# A nanobody against a copper-binding protein from Rhodobacterales

The starting design was a 122-residue nanobody, modelled with its CDR2, CDR3 and part of its framework against a copper-binding protein from Rhodobacterales.

Target sequence: MTISTRRQFLQLATGLLAAPALIRSAHAAGHVRLPVTIQNFAFAPADVELGAGDFVVFTNADGAPHTATANDGFFDSGRLNQGDSFEVRMTDAGEFTYFCQFHPNMTGVIRVT

Starting nanobody: QVQLQESGGGLVQPGGSLRLSCSASGSISSLDTMGWYRQALGKQRELVANIESGGDPRYIDSVKGRFTISRDNAKNMVYLQMNSLKPEDTAVYFCNAQEYSGSIRINPKRYWGQGTQVTVSS

The two are predicted to dock like this:
């Protein structure tokens, strides 16, 4: 049991980043490719919702190295140096909390419906 | 298909040591990150330690200095040396491995072992 995504009501994630552009660049037809930027020692957005089969793309914009590591092992980017990206398809419904192993107070959550 | 099998769990007194081993077998093309997760009774599964194929071992704070992860890429093995064990380390320990296709880290396949019980009690 980790972070509730209700706290921010980001609404965000699913429609946020100019959804038409994400749809046009999606790896699978009809699925969203949601960017999460790692910057200033934070995941942005930190709290996202998406549908089963959608993708999350982490990109490290900080000079410091980071990871995106799911607490339950669903995904682990490994070390991301500046400019590195990690993409994962979220195939299972559920809540997936994650953090940076170098900076454990950096956390996020992905909700998949 | 990749199959993971753990060994080395058991009952040990506080302060004791155990060494966990995990072997990967089957149709292996390229394993990247391998690691150990644990699940204590009534708790969610949590990362313990992981290591990329090129090295770079990482640990959660509660095990730093006590646990050491290592791997043998030629044998597709990962190990967890657990020293100075505490009752709080009691859990089922699961091996995990990721397998990528291509050079960009996209949508890795993930594999889990069956788990091995570690019990630390006086």
């Amino acid at each position: 049991m980790t972070i509730s995504t209700r706290r921010q009501f980001l609404q965000l994630a699913t429609g946020l980043l100019a959804a038409p552009a994400l749809i046009r660049s999606a790896h699978a037809a009809g699925h969203v490719r949601l960017p999460v930027t790692i910057q200033n020692f934070a995941f942005a957005p930190a709290d996202v919702e998406l549908g089963a089969g959608d993708f999350v793309v982490f990109t490290n914009a900080d000079g410091a190295p980071h990871t995106a590591t799911a607490n339950d092992g669903f995904f682990d980017s490994g070390r991301l140096n500046q400019g590195d990206s990690f993409e994962v398809r979220m195939t299972d419904a559920g809540e997936f909390t994650y953090f940076c192993q170098f900076h454990p107070n950096m956390t996020g959550v992905i909700r998949v419906t | 298909q990749v199959q993971l099998q753990e060994s080395g769990g058991g009952l040990v007194q506080p302060g004791g040591s155990l060494r966990l081993s995990c072997s990967a077998s089957g149709s292996i093309s390229s394993l990247d990150t391998m690691g150990w997760y644990r699940q204590a009774l009534g708790k969610q599964r949590e990362l313990v330690a992981n290591i990329e194929s090129g090295g770079d071992p990482r640990y959660i704070d509660s095990v730093k200095g006590r646990f050491t992860i290592s791997r043998d890429n030629a044998k597709n093995m990962v190990y967890l040396q657990m020293n100075s064990l505490k009752p709080e380390d009691t859990a089922v320990y699961f091996c995990n491995a990721q397998e990528y296709s291509g050079s960009i880290r996209i949508n890795p396949k993930r594999y889990w072992g069956q788990g091995t019980q570690v019990t630390v009690s006086s």

Residues are numbered sequentially along each chain, without an antibody numbering scheme. The structures and the changes in binding were all predicted by computation, and none was confirmed by measurement.

Binder framework residues Y37, R45, L47 and W112 sat against the target loop at N71 to G73, with L47 also reaching target Q101. CDR2 faced target D76, G78, R79, Q101 and F102. CDR3 touched the target loop between F74 and R79 and ran alongside the strand from F86 to R89, pairing its backbone with that of target E87.

Each candidate was made from the best design so far, called the working design, and was compared with it. All edits are to the binder.

## The far end of CDR3

The first candidate carried N107H. Binder N107 paired its backbone with target E87, hydrogen-bonded to the backbone of target R89 and rested against that residue. With N107H, the binder was predicted to grip the target worse, and the edit was dropped. The complex could not be modelled reliably, so its contacts are unknown. A histidine ring may be too bulky to replace a small amide beside the strand.

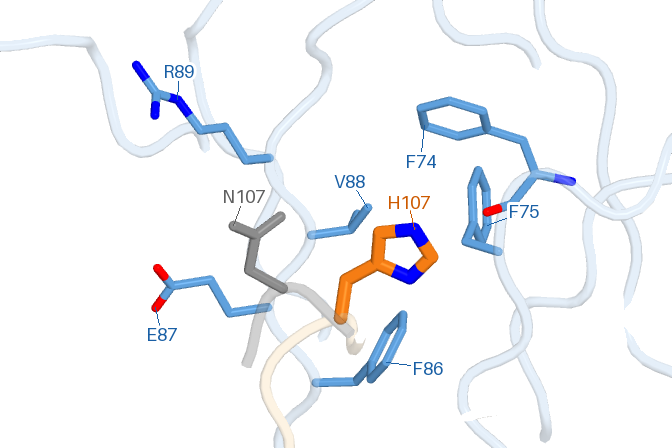
N107H near target F86, E87 and R89, with the old side chain gray, the new one orange and target residues blue. In every panel, a dashed line is a polar contact in that particular model; the text goes by what most predictions agree on, which may be fewer bonds.

R110M replaced an arginine that lay against target F74 and hydrogen-bonded to its backbone. With this edit, the modelled association seemed to improve, and the candidate became the working design. Methionine only grazed target G73, F74 and F75, so the contacts do not readily explain the gain. An uncharged, flexible side chain may be easier to accommodate beside these phenylalanines than a charge that must shed water.

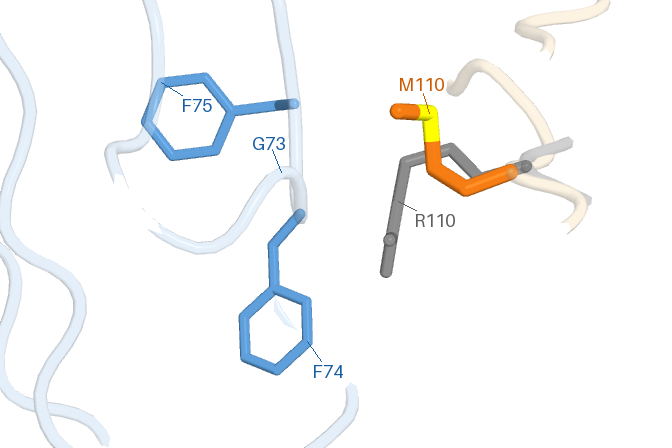
R110M beside target G73, F74 and F75.

## CDR2 and CDR3 around target R79, Q101 and the strand

N50L+N107V removed amides from both loops. Binder N50 hydrogen-bonded to target D76 and Q101, while N107 bonded to the backbone at target E87 and R89. Once these edits were made, the predicted interaction was severely undermined, and they were discarded. No dependable structure emerged. Leucine and valine side chains cannot form hydrogen bonds, so polar partners may have been left unsatisfied at either site.

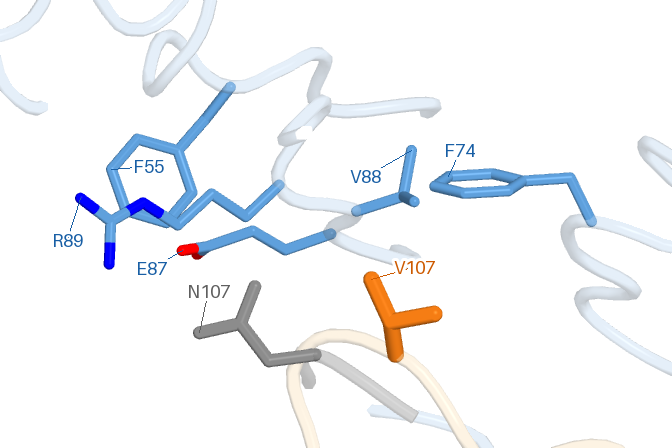
N107V with target F74, E87, V88 and R89.

Next came E52I+R105Y. Binder E52 hydrogen-bonded to the backbone of target R79. Binder R105 bonded to the backbone at target S77 and R79, leaned on F86 and paired its own backbone with E87. With both edits in the sequence, affinity was expected to be much lower, and neither was kept. The binder's placement became uncertain. Isoleucine offers no side-chain hydrogen bond, and tyrosine probably cannot reproduce arginine's reach to several backbone groups.

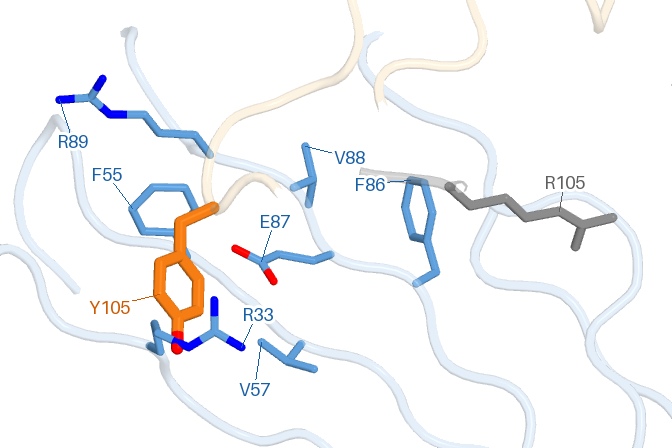
R105Y, laid onto the earlier design's pose, near target F86, E87 and V88.

D56N+R58S neutralized two CDR2 charges. Binder D56 formed a salt bridge with target R79, and binder R58 lay against target Q101 and F102, hydrogen-bonding to the former. With this pair, the binder was predicted to grip far worse, and the working design stood. The model gave no trustworthy arrangement. Losing the ion pair, the long side chain's surface contact, or both could account for the result.

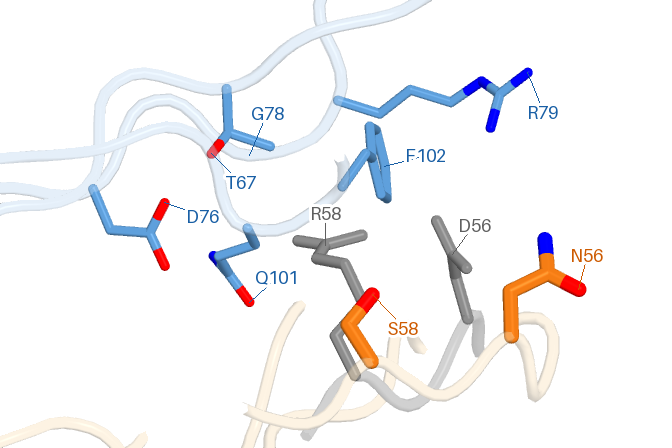
D56N+R58S near target R79, Q101 and F102.

E52T+R58S shortened the glutamate that reached the backbone of target R79 and the arginine that covered target Q101 and F102. The modelled association seemed to deteriorate sharply, so the pair was set aside. Again the complex was too uncertain to inspect. The shorter side chains may have fallen short of their partners, but R58S was never tested alone and cannot take the blame by itself.

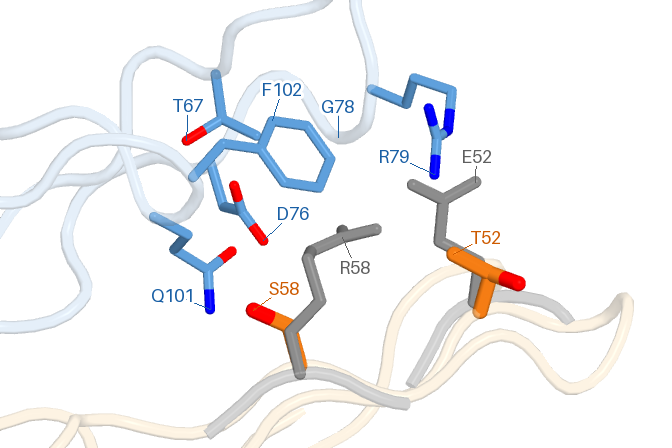
E52T+R58S, laid onto the earlier design's pose, near target G78, R79, Q101 and F102.

D56E lengthened the acid that paired with target R79 by one methylene group. Once it was made, the interaction was predicted to be undermined, and aspartate was retained. E56 had no lasting contact with the target, and binder Y100 also lost touch with target F86. Since the charge was unchanged, this salt bridge appears to depend on where the carboxylate is held.

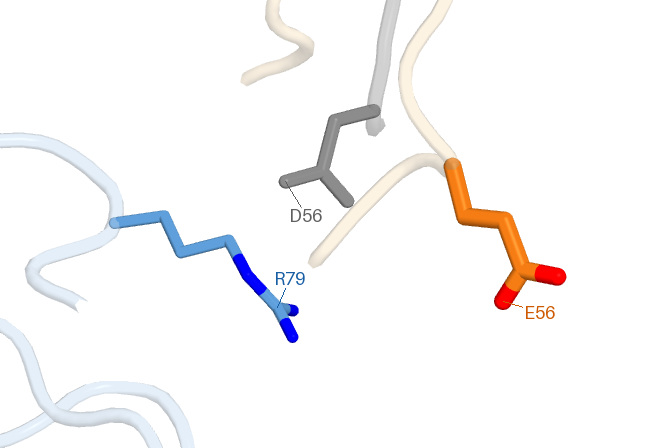
D56E and target R79.

R105S+N107S put serines at the CDR3 positions that paired with the backbone of target E87. R105 also reached target S77, R79 and F86, and N107 reached R89. Affinity was computed to be much lower, and the edits were not carried forward. No reliable binding mode was found. Serine retains the backbone groups needed for pairing, which suggests that at least one of the original side chains mattered too.

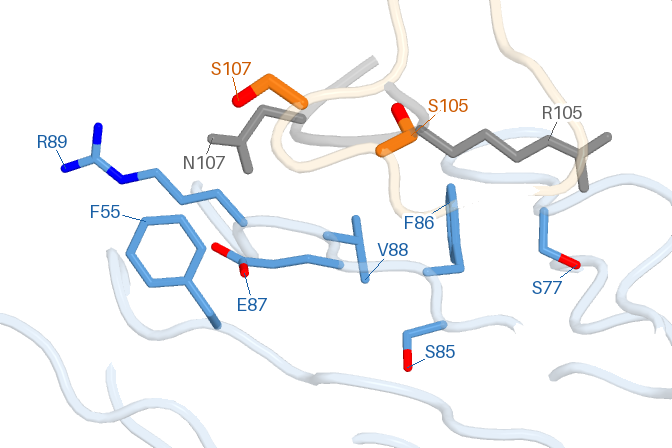
R105S+N107S near target S77, F86, E87 and R89.

R58E+I106N reversed the charge that sat against target Q101 and F102 and made polar the isoleucine that rested on target E87. With these edits, the predicted grip was far worse, and both were dropped. The model could not place the binder with confidence. Either the new acid or the loss of a nonpolar, strand-favoring side chain might have been responsible.

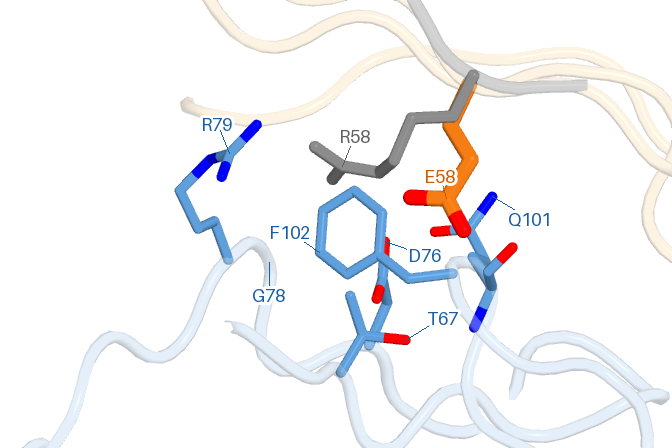
R58E, laid onto the earlier design's pose, near target D76, R79, Q101 and F102.

D56H+Y100H introduced a histidine into each loop. Binder D56 paired with target R79, while Y100 touched target F86 and, in the working design, hydrogen-bonded to the backbone of target D76. The computed association seemed to deteriorate greatly, and the candidate was passed over. Its structure was unreliable. Histidine cannot supply the negative charge for R79, a plausible cause, although the effect of Y100H was not separated.

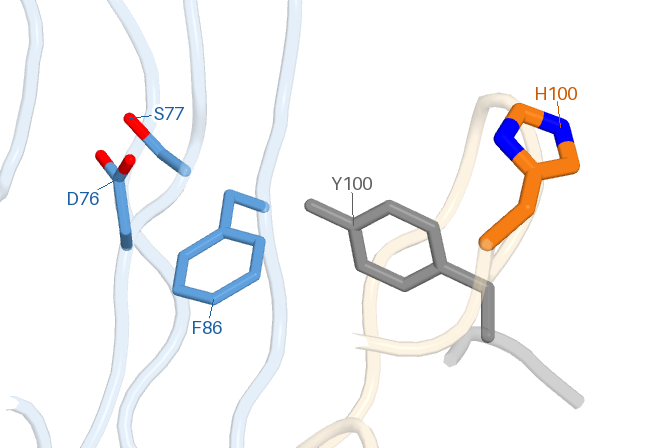
Y100H, laid onto the earlier design's pose, near target D76, S77 and F86.

R105S was then tried alone, removing the side chain that reached the backbone of target S77 and R79 and lay against F86. Once this edit was made, the predicted interaction was severely undermined, so arginine stayed. The docking was again uncertain. This single change was enough for a large loss, suggesting that R105 anchors CDR3 by bridging the target's loop and strand. That reading also fits both earlier candidates that replaced it.

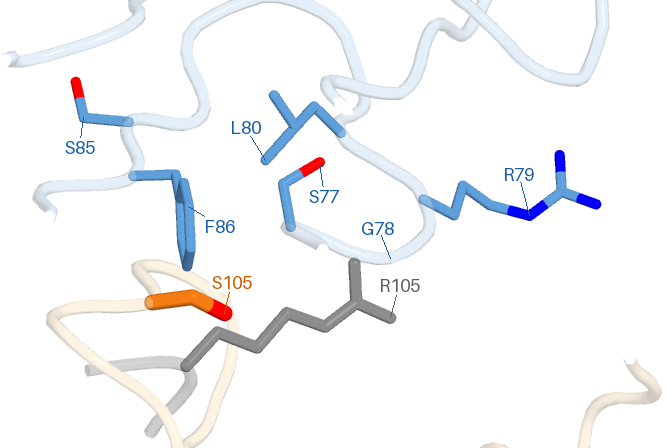
R105S near target S77, G78, R79 and F86.

## The first half and tip of CDR3

Y100R+S103G changed the tyrosine that contacted target D76 and F86, along with a serine that had no persistent partner on the target. Affinity was expected to be lower, and the working design was unchanged. Neither new residue held a contact. Binder N107 gained one with target V88, but E52 and D56 lost their bonds to target R79, and R58 lost its hydrogen bond to target Q101. The CDR3 edits may therefore have shifted the whole binder at the expense of CDR2.

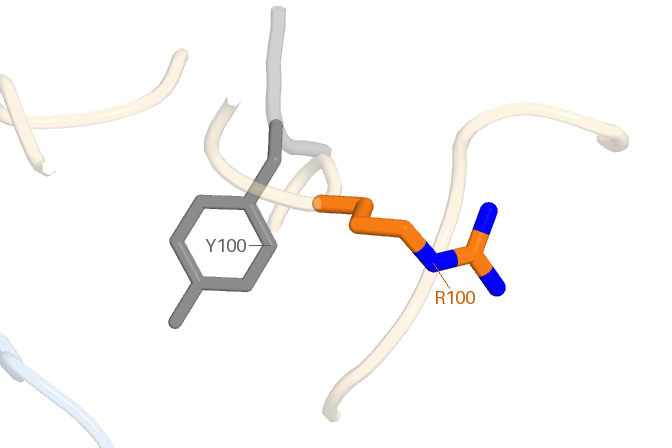
Y100R, with the old binder laid onto the new pose and no target residue close enough to be drawn.

Q98K+Y100L altered two residues that hydrogen-bonded to the backbone of target D76. Q98 also rested against that aspartate, and Y100 against target F86. With this pair, the binder was predicted to grip far better, and it became the working design. K98 stayed against target D76 and formed a salt bridge with it, while L100 settled against target S77.

Elsewhere, binder S103 and R105 gained backbone pairing with target S85. Binder E52 traded its backbone hydrogen bond for a salt bridge with target R79, and N50 lost its bond to target D76. Charge complementarity and longer strand pairing probably both helped, although the credit cannot be divided between the edits.

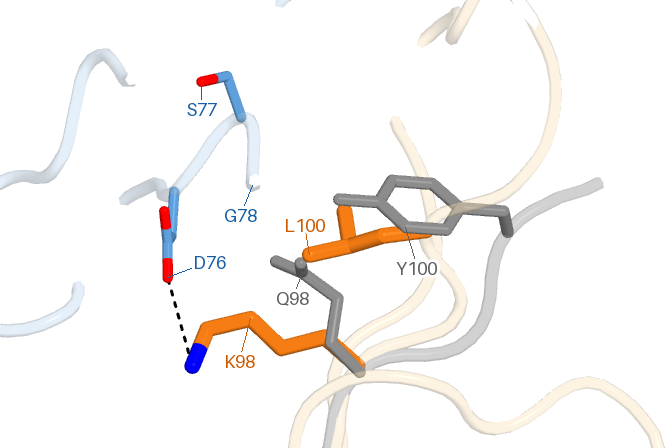
Q98K+Y100L near target D76, S77 and G78, with the old binder laid onto the new pose.

I104M changed a residue that only brushed target S85. The modelled association seemed to deteriorate markedly, and the edit was discarded. M104 made no stable contact. Binder N107 picked up contacts with target F74, F75 and F86, but the E52 salt bridge to target R79 and the L100 contact with target S77 disappeared. The branched isoleucine may help shape the loop for its neighbors.

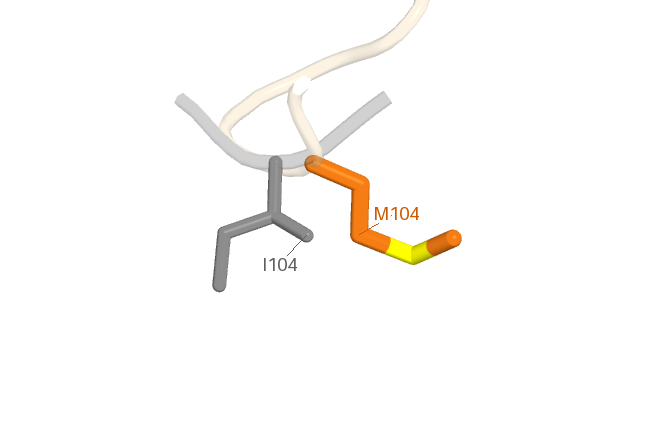
I104M, with the old binder laid onto the new pose and no target residue near enough to appear.

I104Y placed an aromatic ring at the same lightly engaged position by target S85. Once it was made, the predicted interaction was greatly undermined, and isoleucine remained. Yet Y104 lay against target S85 and hydrogen-bonded to target R33 and E87. Binder M110 also gained contact with target D76, while R58 lost its close fit against target Q101. These contacts do not explain so large a loss. Both replacements removed branching next to the backbone, consistent with a role in loop shape.

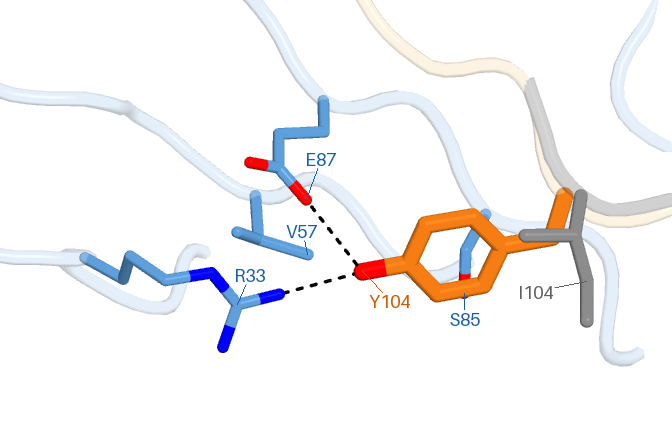
I104Y with target R33, S85 and E87.

## The contacts at target Q101, F86 and D76

R58N+P108V edited both loops. Binder R58 now lay against target Q101 and F102 with its positive charge close to target R79, and P108 rested on target F86. With these edits, affinity was expected to be much lower, and neither was adopted. No credible complex was obtained. Any relief of charge repulsion may have been outweighed by lost contact at position 58 or by the loss of proline's backbone constraint.

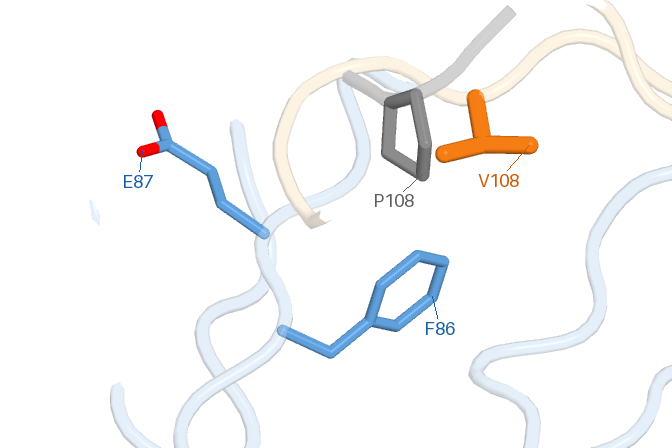
P108V beside target F86 and E87.

T33V+R58F combined a change at a CDR1 threonine that made no regular target contact with replacement of the arginine near target R79, Q101 and F102. The binder was predicted to grip better, and this became the working design. V33 remained out of contact, while F58 fitted against target F99 and Q101. Phenylalanine plausibly removed the repulsion while offering a broad nonpolar surface, which serine, glutamate and asparagine lacked. An indirect contribution from T33V cannot be excluded.

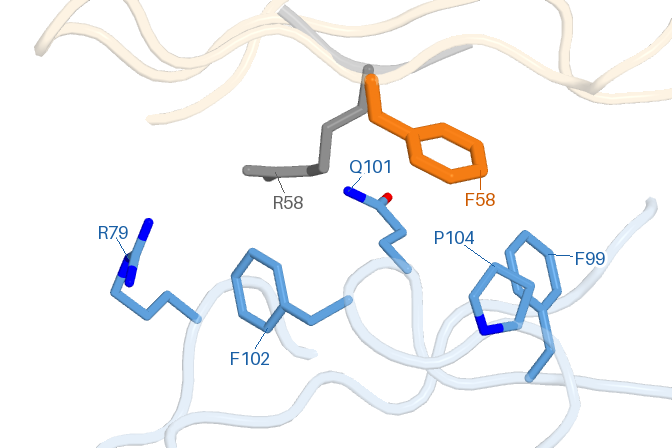
R58F among target R79, F99, Q101 and F102.

K98A+P108A replaced the lysine paired with target D76 and the proline against target F86. The computed association seemed to deteriorate steeply, and the pair was dropped. A108 still touched F86, but A98 scarcely reached D76. Binder N50 and E52 returned to their earlier hydrogen bonds, and the E52 salt bridge, the L100 contact with target S77 and the S103 pairing with target S85 were lost. This partial reversal suggests that K98 supported the newer arrangement, although P108A may also have loosened the loop.

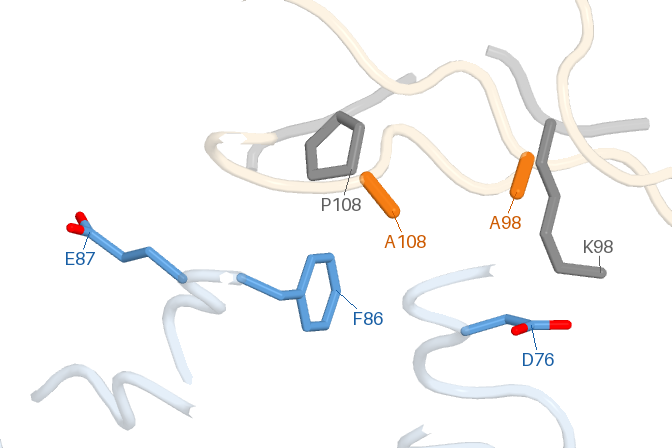
K98A+P108A near target D76, F86 and E87.

## The interface as a whole

The best design carried T33V+R58F+Q98K+Y100L+R110M. It was predicted to bind far better than the start, and its interface was modelled with confidence.

Final nanobody: QVQLQESGGGLVQPGGSLRLSCSASGSISSLDVMGWYRQALGKQRELVANIESGGDPFYIDSVKGRFTISRDNAKNMVYLQMNSLKPEDTAVYFCNAKELSGSIRINPKMYWGQGTQVTVSS

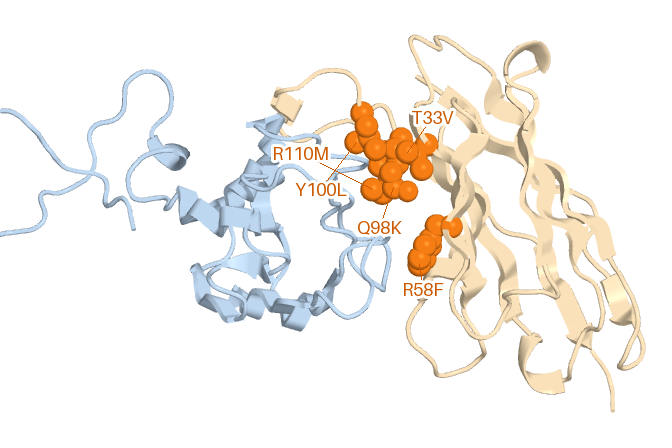
The final complex, with the target pale blue, the binder pale orange and the side chains that differ from the start as orange spheres.

The predictions favor a CDR3 that pairs its backbone with target S85 and E87, through binder S103, R105 and N107. Arginine at 105 has the clearest support as an anchor. In the final model it reached the backbone of target S77 and R79, lay against F86 and formed a salt bridge with D84. Isoleucine at 104 and asparagine at 107 were preferred to the alternatives tried, and proline at 108 remained against target F86.

They also favor complementary charges, with binder K98 facing target D76 and binder E52 and D56 facing target R79. Nonpolar side chains suited binder position 58 against target F99 and Q101, position 100 against S77 and position 110 against F75, though only the last was tested alone. Binder N50 kept its hydrogen bond to target Q101. The framework contacts with target N71 to G73 persisted but were never tested by an edit.

The predictions argue against shortening R105, lengthening D56 or removing its charge, and probably against small polar residues at binder position 58. They also caution against judging a residue by its contacts alone, since I104 made few and replacing it was costly even when new hydrogen bonds appeared.